A histidine on one of the target's loops stands out at this site, with a proline, a phenylalanine and stretches of backbone from the starting binder gathered around it. The target is a cupin type-2 domain-containing protein from Actinomycetota, and the design is a 63-residue minibinder.

Target sequence: MGHRVITPREQAWQTRPHADGEPARHVTELSEVAGMRHVRANVWRYEPGAAGRRHRHSTQDETFVVLEGTLSIYLGEPPERRDVPAGSLVHVTAGTPLQSVNHGDEDLVVYAHGWPPEDHHAELLDSAV

Starting binder: MKKLTEEQLAKLERQRQYYVYDGKKYYLAPDGKGFKIYDSKGDLVATIKGVRNADDIPLPELK

Co-folded model of the target and the binder:
């Protein structure tokens, strides 16, 4: 039994690899910080213009909650773009291609988790953007 | 693989499976639970273990 509270002050952002001149993405790995056993969860901060990689999971559902800014998420095949503001929740069931992008001019902050955690790579797909 | 073809590099480009470190572009190919890292000529330069996807690779792992 246990619990953990993580305040914004306690978040330590790690910059993820990106190409020179492209906007960066930053992550707080909540599963590590909070000791989560049953989900893989992160908070992401996408600089304006930053894009994630298009992928799909064989068994993992993903859920996103937009905390700041606007999430542009490309869903399915062919990809359909949805722009969702802060406060929105997006749930993507296993098998569905997805790619998260910040097309806006301000930082996007989004909570993301996957259940169940997988011990193998998601299938990588050609980028929608 | 120790050497990627031009077609394999183009696929990684379309998947955005690359980054720049110390002024040079590197490509990442999945390899088990980790990755193999290739330079722009397609030559293997590193094998990284224990990461689940490319978003988890810290920049200093290119040794």
């Amino acid at each position: 039994m246990g619990h953990r509270v993580i305040t914004p002050r306690e978040q330590a952002w790690q910059t993820r690899p990106h190409a020179d001149g492209e906007p960066a993405r930053h992550v707080t790995e909540l599963s590590e910080v909070a000791g989560m056993r049953h989900v893989r969860a992160n908070v992401w901060r996408y600089e304006p213009g930053a894009a994630g990689r298009r992928h799909r999971h064989s068994t993992q559902d993903e859920t996103f909650v937009v905390l700041e800014g606007t999430l542009s998420i490309y869903l399915g095949e062919p990809p359909e773009r949805r722009d969702v503001p802060a406060g929105s929740l997006v749930h993507v069931t296993a098998g569905t291609p997805l790619q998260s992008v910040n097309h806006g001019d301000e930082d996007l902050v989004v909570y993301a988790h996957g259940w169940p955690p997988e011990d193998h790579h998601a299938e990588l797909l050609d980028s929608a953007v | 693989m120790k050497k990627l073809t031009e077609e394999q590099l183009a696929k990684l480009e379309r998947q955005r499976q690359y980054y720049v470190y110390d002024g040079k572009k590197y490509y990442l190919a999945p390899d088990g639970k980790g990755f193999k890292i290739y330079d722009s000529k397609g030559d293997l330069v590193a094998t990284i273990k224990g990461v689940r996807n490319a978003d988890d690779i810290p920049l200093p792992e290119l040794k």

Nothing here is measured: the structures are computed, and each change in binding reflects how a prediction model rates that variant's interface. Every candidate edits the parent sequence, the best binder so far.

## Position 52

Q: The binder's loop residue Arg52 makes a backbone hydrogen bond to that histidine, target His121. What does tyrosine in place of Arg52 do?

A: It is predicted to strengthen binding, and is carried forward. Tyr52 keeps the bond, lies along target Glu118 through His121, and hydrogen-bonds to the backbone of target Asp119. The broader contact probably helps in this setting.

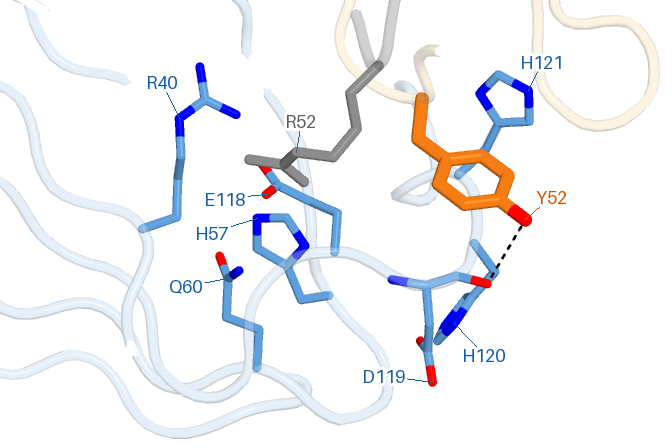
Tyrosine (orange) in place of Arg52 (gray), with target residues in blue, including Glu118 through His121. These views use one predicted model apiece and draw its polar contacts as dashes; the text follows the consensus of the predictions, so the two can differ.

## Position 14

Q: In the binder's helix, Arg14 forms a salt bridge with target Asp126 and pairs backbones with target Ser127. How does phenylalanine in place of Arg14 fare?

A: It ranks far worse and is dropped. No reliable pose emerges. Losing the salt bridge may be costly when nothing else changes.

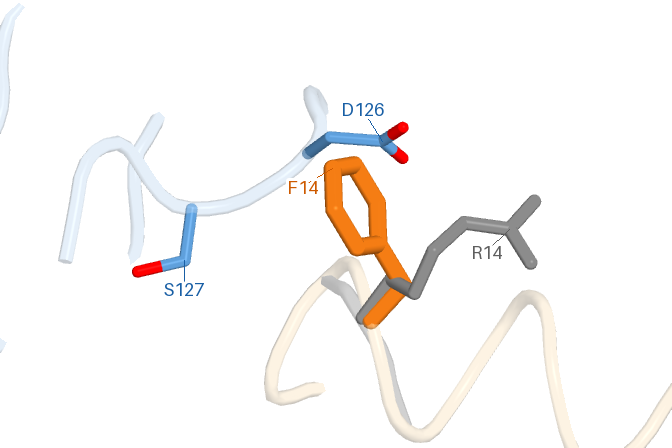
Phenylalanine in place of Arg14, overlaid on the parent's pose beside target Asp126 and Ser127.

## Position 53

Q: The binder's loop residue Asn53 hydrogen-bonds to target Glu118. What about valine in place of Asn53?

A: The modelled interaction gets much weaker, so Asn53 stays. The pose is uncertain, but valine's side chain cannot hydrogen-bond, and its branching may strain the loop.

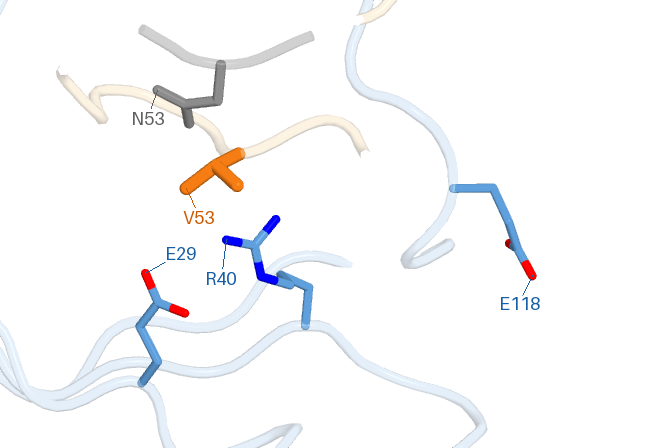
Valine in place of Asn53, with target Glu29, Arg40 and Glu118.

## Position 14 again

Q: Binder Arg14 still meets target Asp126 and Ser127. What happens with a small side chain, alanine in place of Arg14?

A: This is expected to be a far weaker binder and is set aside. It cannot be placed with confidence. Since small and large replacements both suffer in this parent sequence, lost charge seems a likelier cause than size.

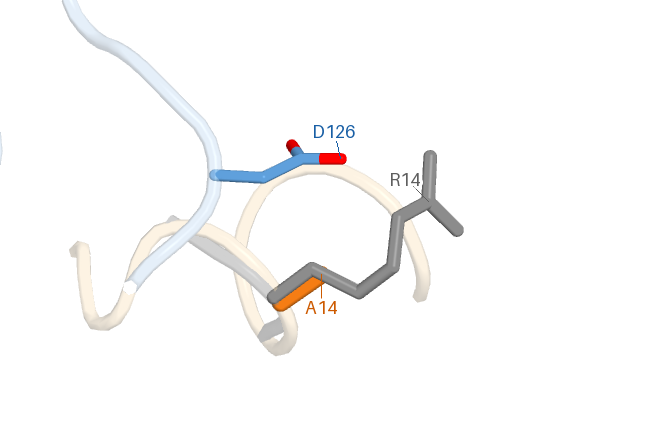
Alanine in place of Arg14, overlaid on the parent's pose beside target Asp126.

## Positions 14, 20 and 32

Q: Take phenylalanine in place of Arg14, serine in place of Val20 and glutamate in place of Gly32. Arg14 pairs with target Asp126, strand residue Val20 rests against target His18 and Ala19, and the loop backbone at Gly32 bonds to target His121. What is their joint effect?

A: The candidate ranks better, and all three edits are kept. Phe14 retains only the backbone bond to target Ser127, and Glu32 grazes target His121. Ser20 pairs backbones with target His18 and hydrogen-bonds to the backbone of target Asp20, while binder Tyr18 gains contacts with target Ala19 and Glu22. These gains may offset the lost salt bridge, though no single edit can take the credit. An edit that hurts alone can evidently be tolerated in company.

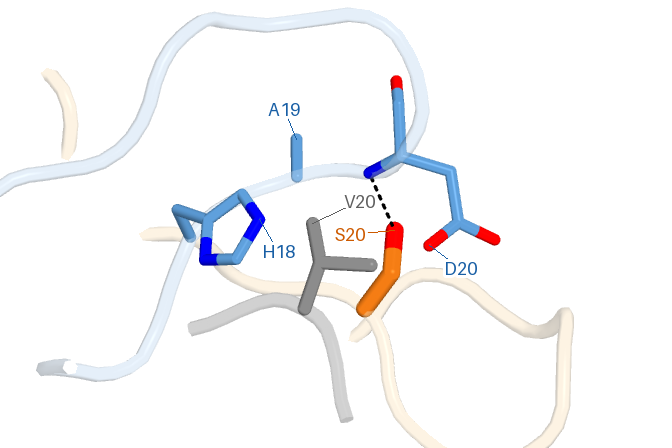
Serine in place of Val20, with target His18, Ala19 and Asp20.

## Positions 14, 15 and 51

Q: Binder Phe14 and Gln15 bond to the backbones of target Ser127 and Leu124, respectively, while loop residue Val51 has no lasting contact. What follows from tyrosine in place of Phe14, methionine in place of Gln15 and proline in place of Val51?

A: The set is predicted to impair binding severely and is discarded. There is no trustworthy pose. Losing glutamine's amide or constraining the loop with proline could be responsible, but the effects cannot be separated.

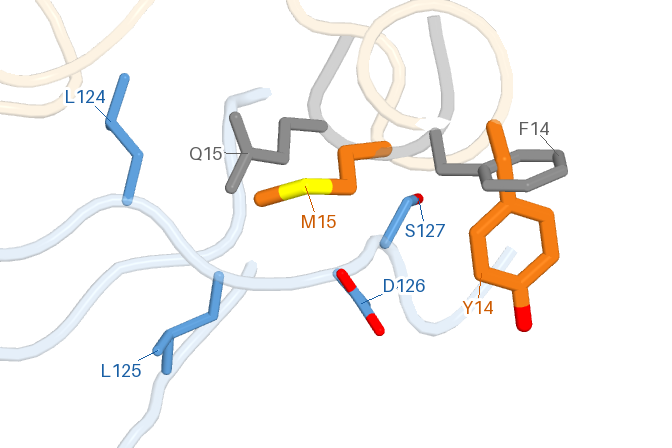
Methionine in place of Gln15 and tyrosine in place of Phe14, with target Leu124 through Ser127.

## Position 52 again

Q: Binder Tyr52 now lies against target His120 and His121. How does lysine in place of Tyr52 compare?

A: It ranks about the same, and the parent sequence keeps tyrosine. Lys52 makes a backbone hydrogen bond to target His121, suggesting that a ring is dispensable at this stage.

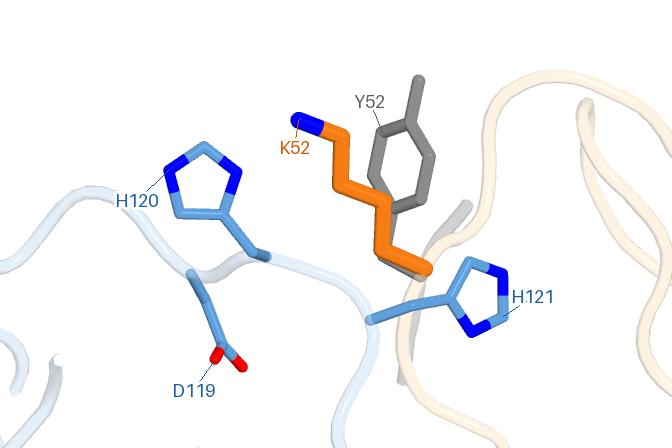
Lysine in place of Tyr52, with target Asp119, His120 and His121.

## Position 18

Q: On the binder's first strand, Tyr18 touches target Ala19 and Glu22 and hydrogen-bonds to the latter. What does leucine in place of Tyr18 bring?

A: A much weaker modelled interaction, so tyrosine remains. The pose is unresolved, but leucine lacks both the flat ring and the hydroxyl that probably suit this acidic loop.

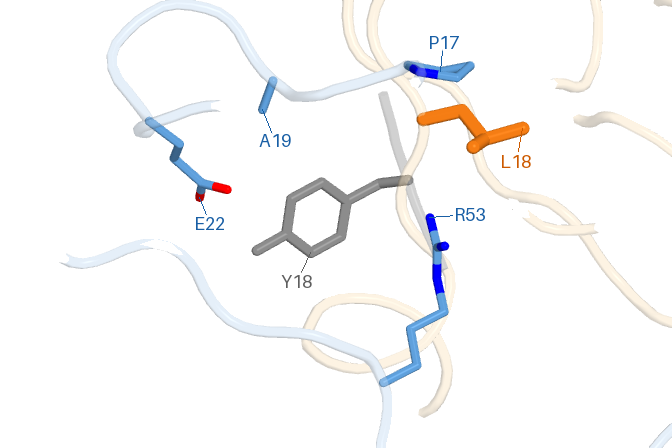
Leucine in place of Tyr18, overlaid on the parent's pose near target Pro17, Ala19, Glu22 and Arg53.

## Proline at position 52

Q: Return to binder Tyr52, against target His120 and His121. What about proline in place of Tyr52?

A: It ranks far worse and is not kept. No dependable pose is found. Arginine, tyrosine and lysine can all bond to target His121 through their backbone, and proline, rigid and without an amide hydrogen, plausibly disrupts that arrangement.

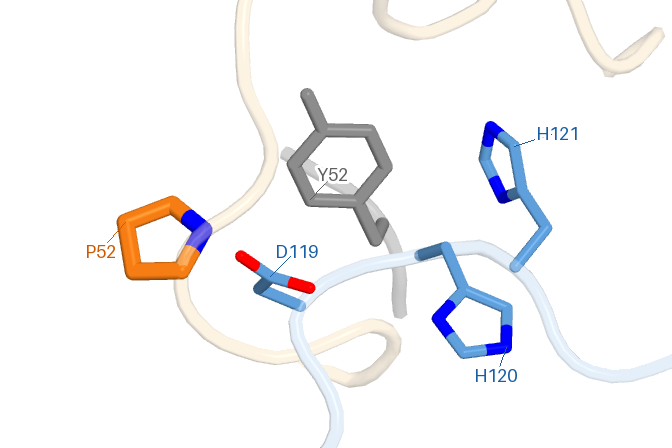
Proline in place of Tyr52, overlaid on the parent's pose beside target Asp119 through His121.

## Position 16

Q: The binder's loop residue Arg16 forms a salt bridge with target Glu22, touches target Ser127 and bonds through its backbone to target Arg53. What does threonine in place of Arg16 do?

A: It is predicted to weaken binding sharply, and arginine stays. The binder's placement is uncertain. Short, uncharged threonine probably cannot span these separate target loops.

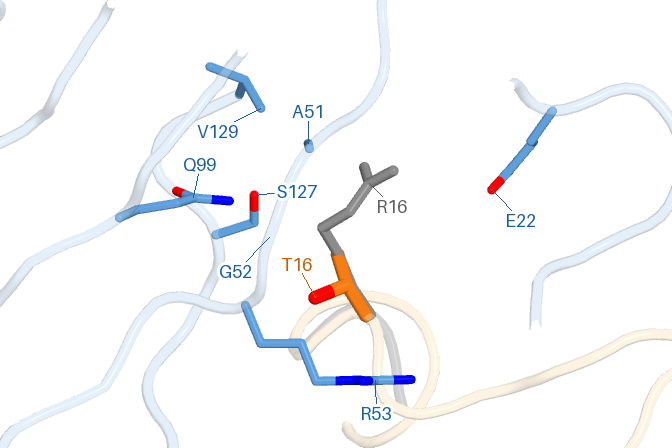
Threonine in place of binder Arg16, overlaid on the parent's pose near target Glu22, Arg53 and Ser127.

## Positions 28, 35 and 55

Q: On the binder's strands, Leu28 brushes target Arg53 and Phe35 has no consistent contact. Its loop residue Asp55 forms salt bridges with target Arg25 and Arg53, rests on target Trp44 and makes a backbone bond to target Arg16. What comes of aspartate in place of Leu28, isoleucine in place of Phe35 and serine in place of Asp55?

A: Predicted binding is essentially unchanged, and the parent sequence stands. Ser55 makes only a backbone bond to target Arg25, and Ile35 finds no regular partner. Asp28 forms a salt bridge with target Arg53, perhaps compensating for the acid removed at position 55.

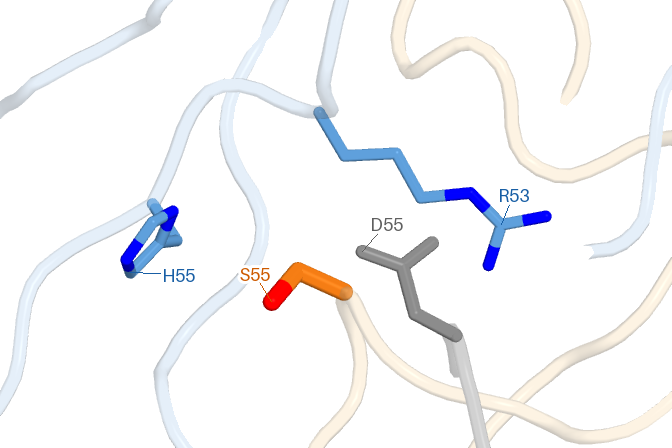
Serine in place of Asp55, with the parent overlaid on the new pose, near target Arg53 and His55.

## Position 51

Q: The binder's Val51 has no persistent contact with the target. Does isoleucine in place of Val51 matter?

A: It is predicted to improve binding and joins the parent sequence. Ile51 only skims target His121. Binder Pro30 gains contact with target Leu124, while binder Asp56 loses a salt bridge with target Arg16. These shifts do not clearly explain the gain.

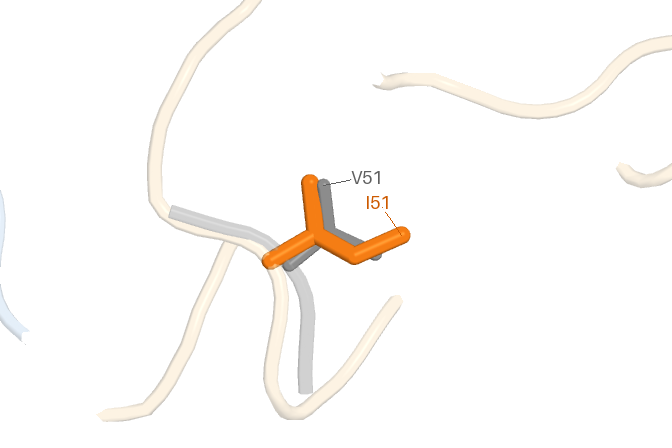
Isoleucine in place of Val51, with no target residue near enough to draw.

## Position 28

Q: On the binder's second strand, Leu28 just reaches target Arg53. How does glutamine in place of Leu28 fare?

A: The modelled interaction gets stronger, and the edit is kept. Gln28 itself still hardly touches the arginine. Elsewhere, binder Ala54 gains a backbone bond to it, binder Gln15 meets target Leu125, and binder Asp56 regains its salt bridge with target Arg16. A polar amide may suit this charged neighbourhood better than leucine, letting nearby residues settle.

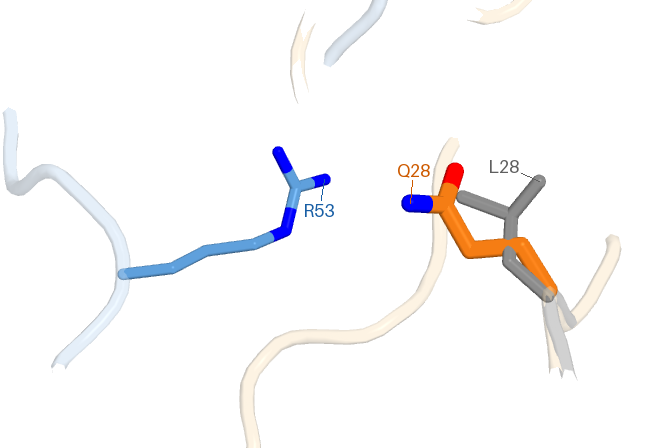
Glutamine in place of Leu28, beside target Arg53.

## Position 6

Q: Glu6, early in the binder's helix, makes no sustained target contact. What happens with proline in place of Glu6?

A: The candidate ranks about level, so Glu6 remains. Pro6 is likewise off the interface, and helices often tolerate proline near their start.

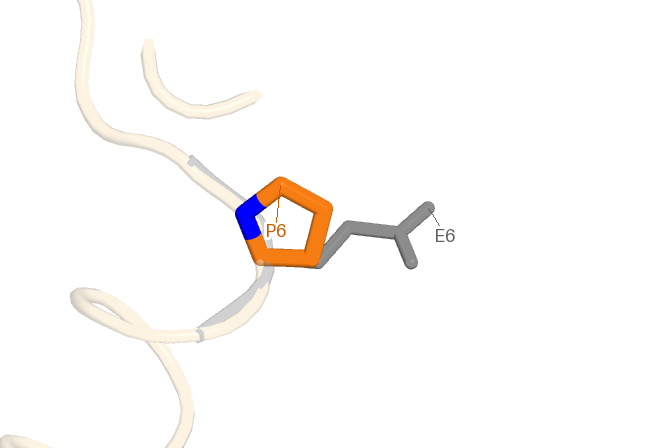
Proline in place of Glu6, with no target residue close enough to show.

## Positions 55, 57 and 59

Q: Binder Asp55 pairs with target Arg25 and Arg53. Farther along its loop, Ile57 grazes target Pro17 and Leu59 rests against it. What about glutamine in place of Asp55, phenylalanine in place of Ile57 and aspartate in place of Leu59?

A: This is expected to be a much weaker binder and is dropped. None of the new residues holds a contact, and binder Tyr52 and Ala54 lose their backbone bonds to the target. Removing charge pairing and hydrophobic packing together probably loosens the loop, though no edit can be singled out.

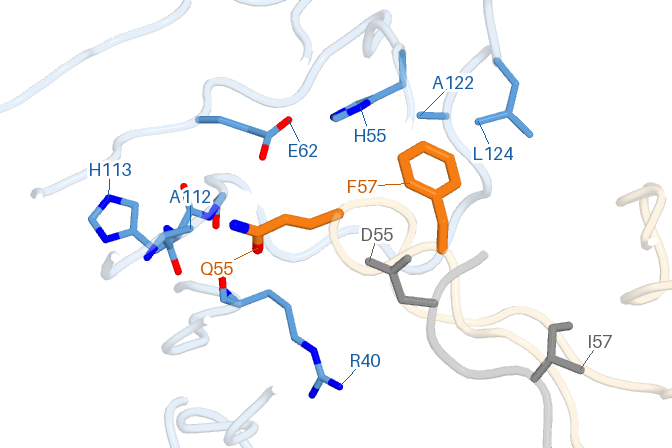
Glutamine in place of Asp55 and phenylalanine in place of Ile57, with the parent overlaid on the new pose, near target residues including Arg40, His55 and Leu124.

## Position 15

Q: In the binder's helix, Gln15 lies against target Leu124 and Leu125, bonding to the former's backbone. What does asparagine in place of Gln15 do?

A: It is predicted to impair binding greatly, and glutamine stays. Asn15 bonds instead to target Asp126 and the backbone of target Ser127. Despite some new contacts nearby, binder Phe14 and Arg16 lose their hydrogen bonds to that serine. The shorter amide seems to shift how the helix meets the target.

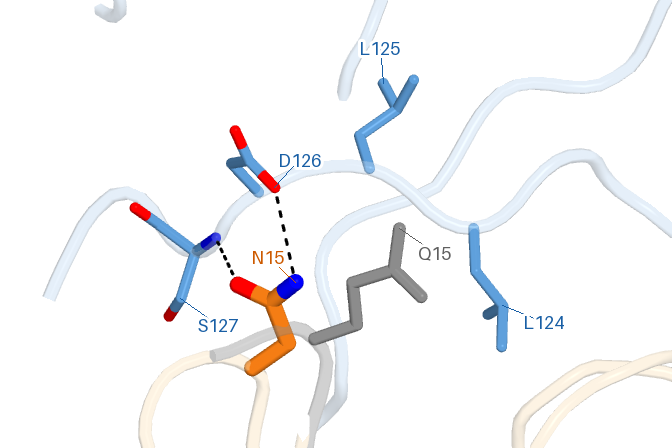
Asparagine in place of Gln15, with target Leu124 through Ser127.

## What this target wants

The best design is the candidate that introduces Gln28, and it ranks far better than the start. It also carries Phe14, Ser20, Glu32, Ile51 and Tyr52.

Final binder: MKKLTEEQLAKLEFQRQYYSYDGKKYYQAPDEKGFKIYDSKGDLVATIKGIYNADDIPLPELK

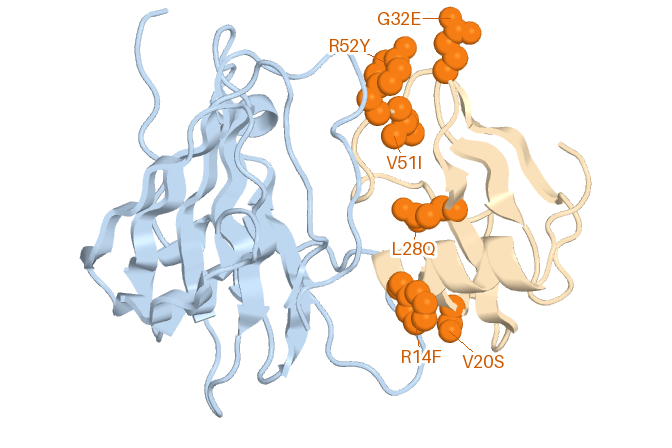
The final complex, with the target pale blue, the binder pale orange and side chains that differ from the start as orange spheres.

The predictions favor long polar side chains where the binder's helix ends: Gln15 reaching the backbone of target Leu124, and Arg16 beside target Ser127. On the binder's first strand they favor Tyr18 against target Glu22, with backbone pairing to target His18 at position 20, where serine is supported only as part of a combination.

Near target His121, they favor a backbone able to hydrogen-bond at binder position 52, with tyrosine or lysine, flanked by Ile51 and Asn53. Facing the target's arginines, they favor polar or acidic residues such as Gln28 and Asp55.

They disfavor shortening binder positions 15 or 16, leucine at 18, proline at 52, valine at 53, and the joint replacement of Asp55, Ile57 and Leu59. Replacing Arg14 with phenylalanine or alanine alone is also disfavored, so Phe14 is best kept with the edits that accompany it.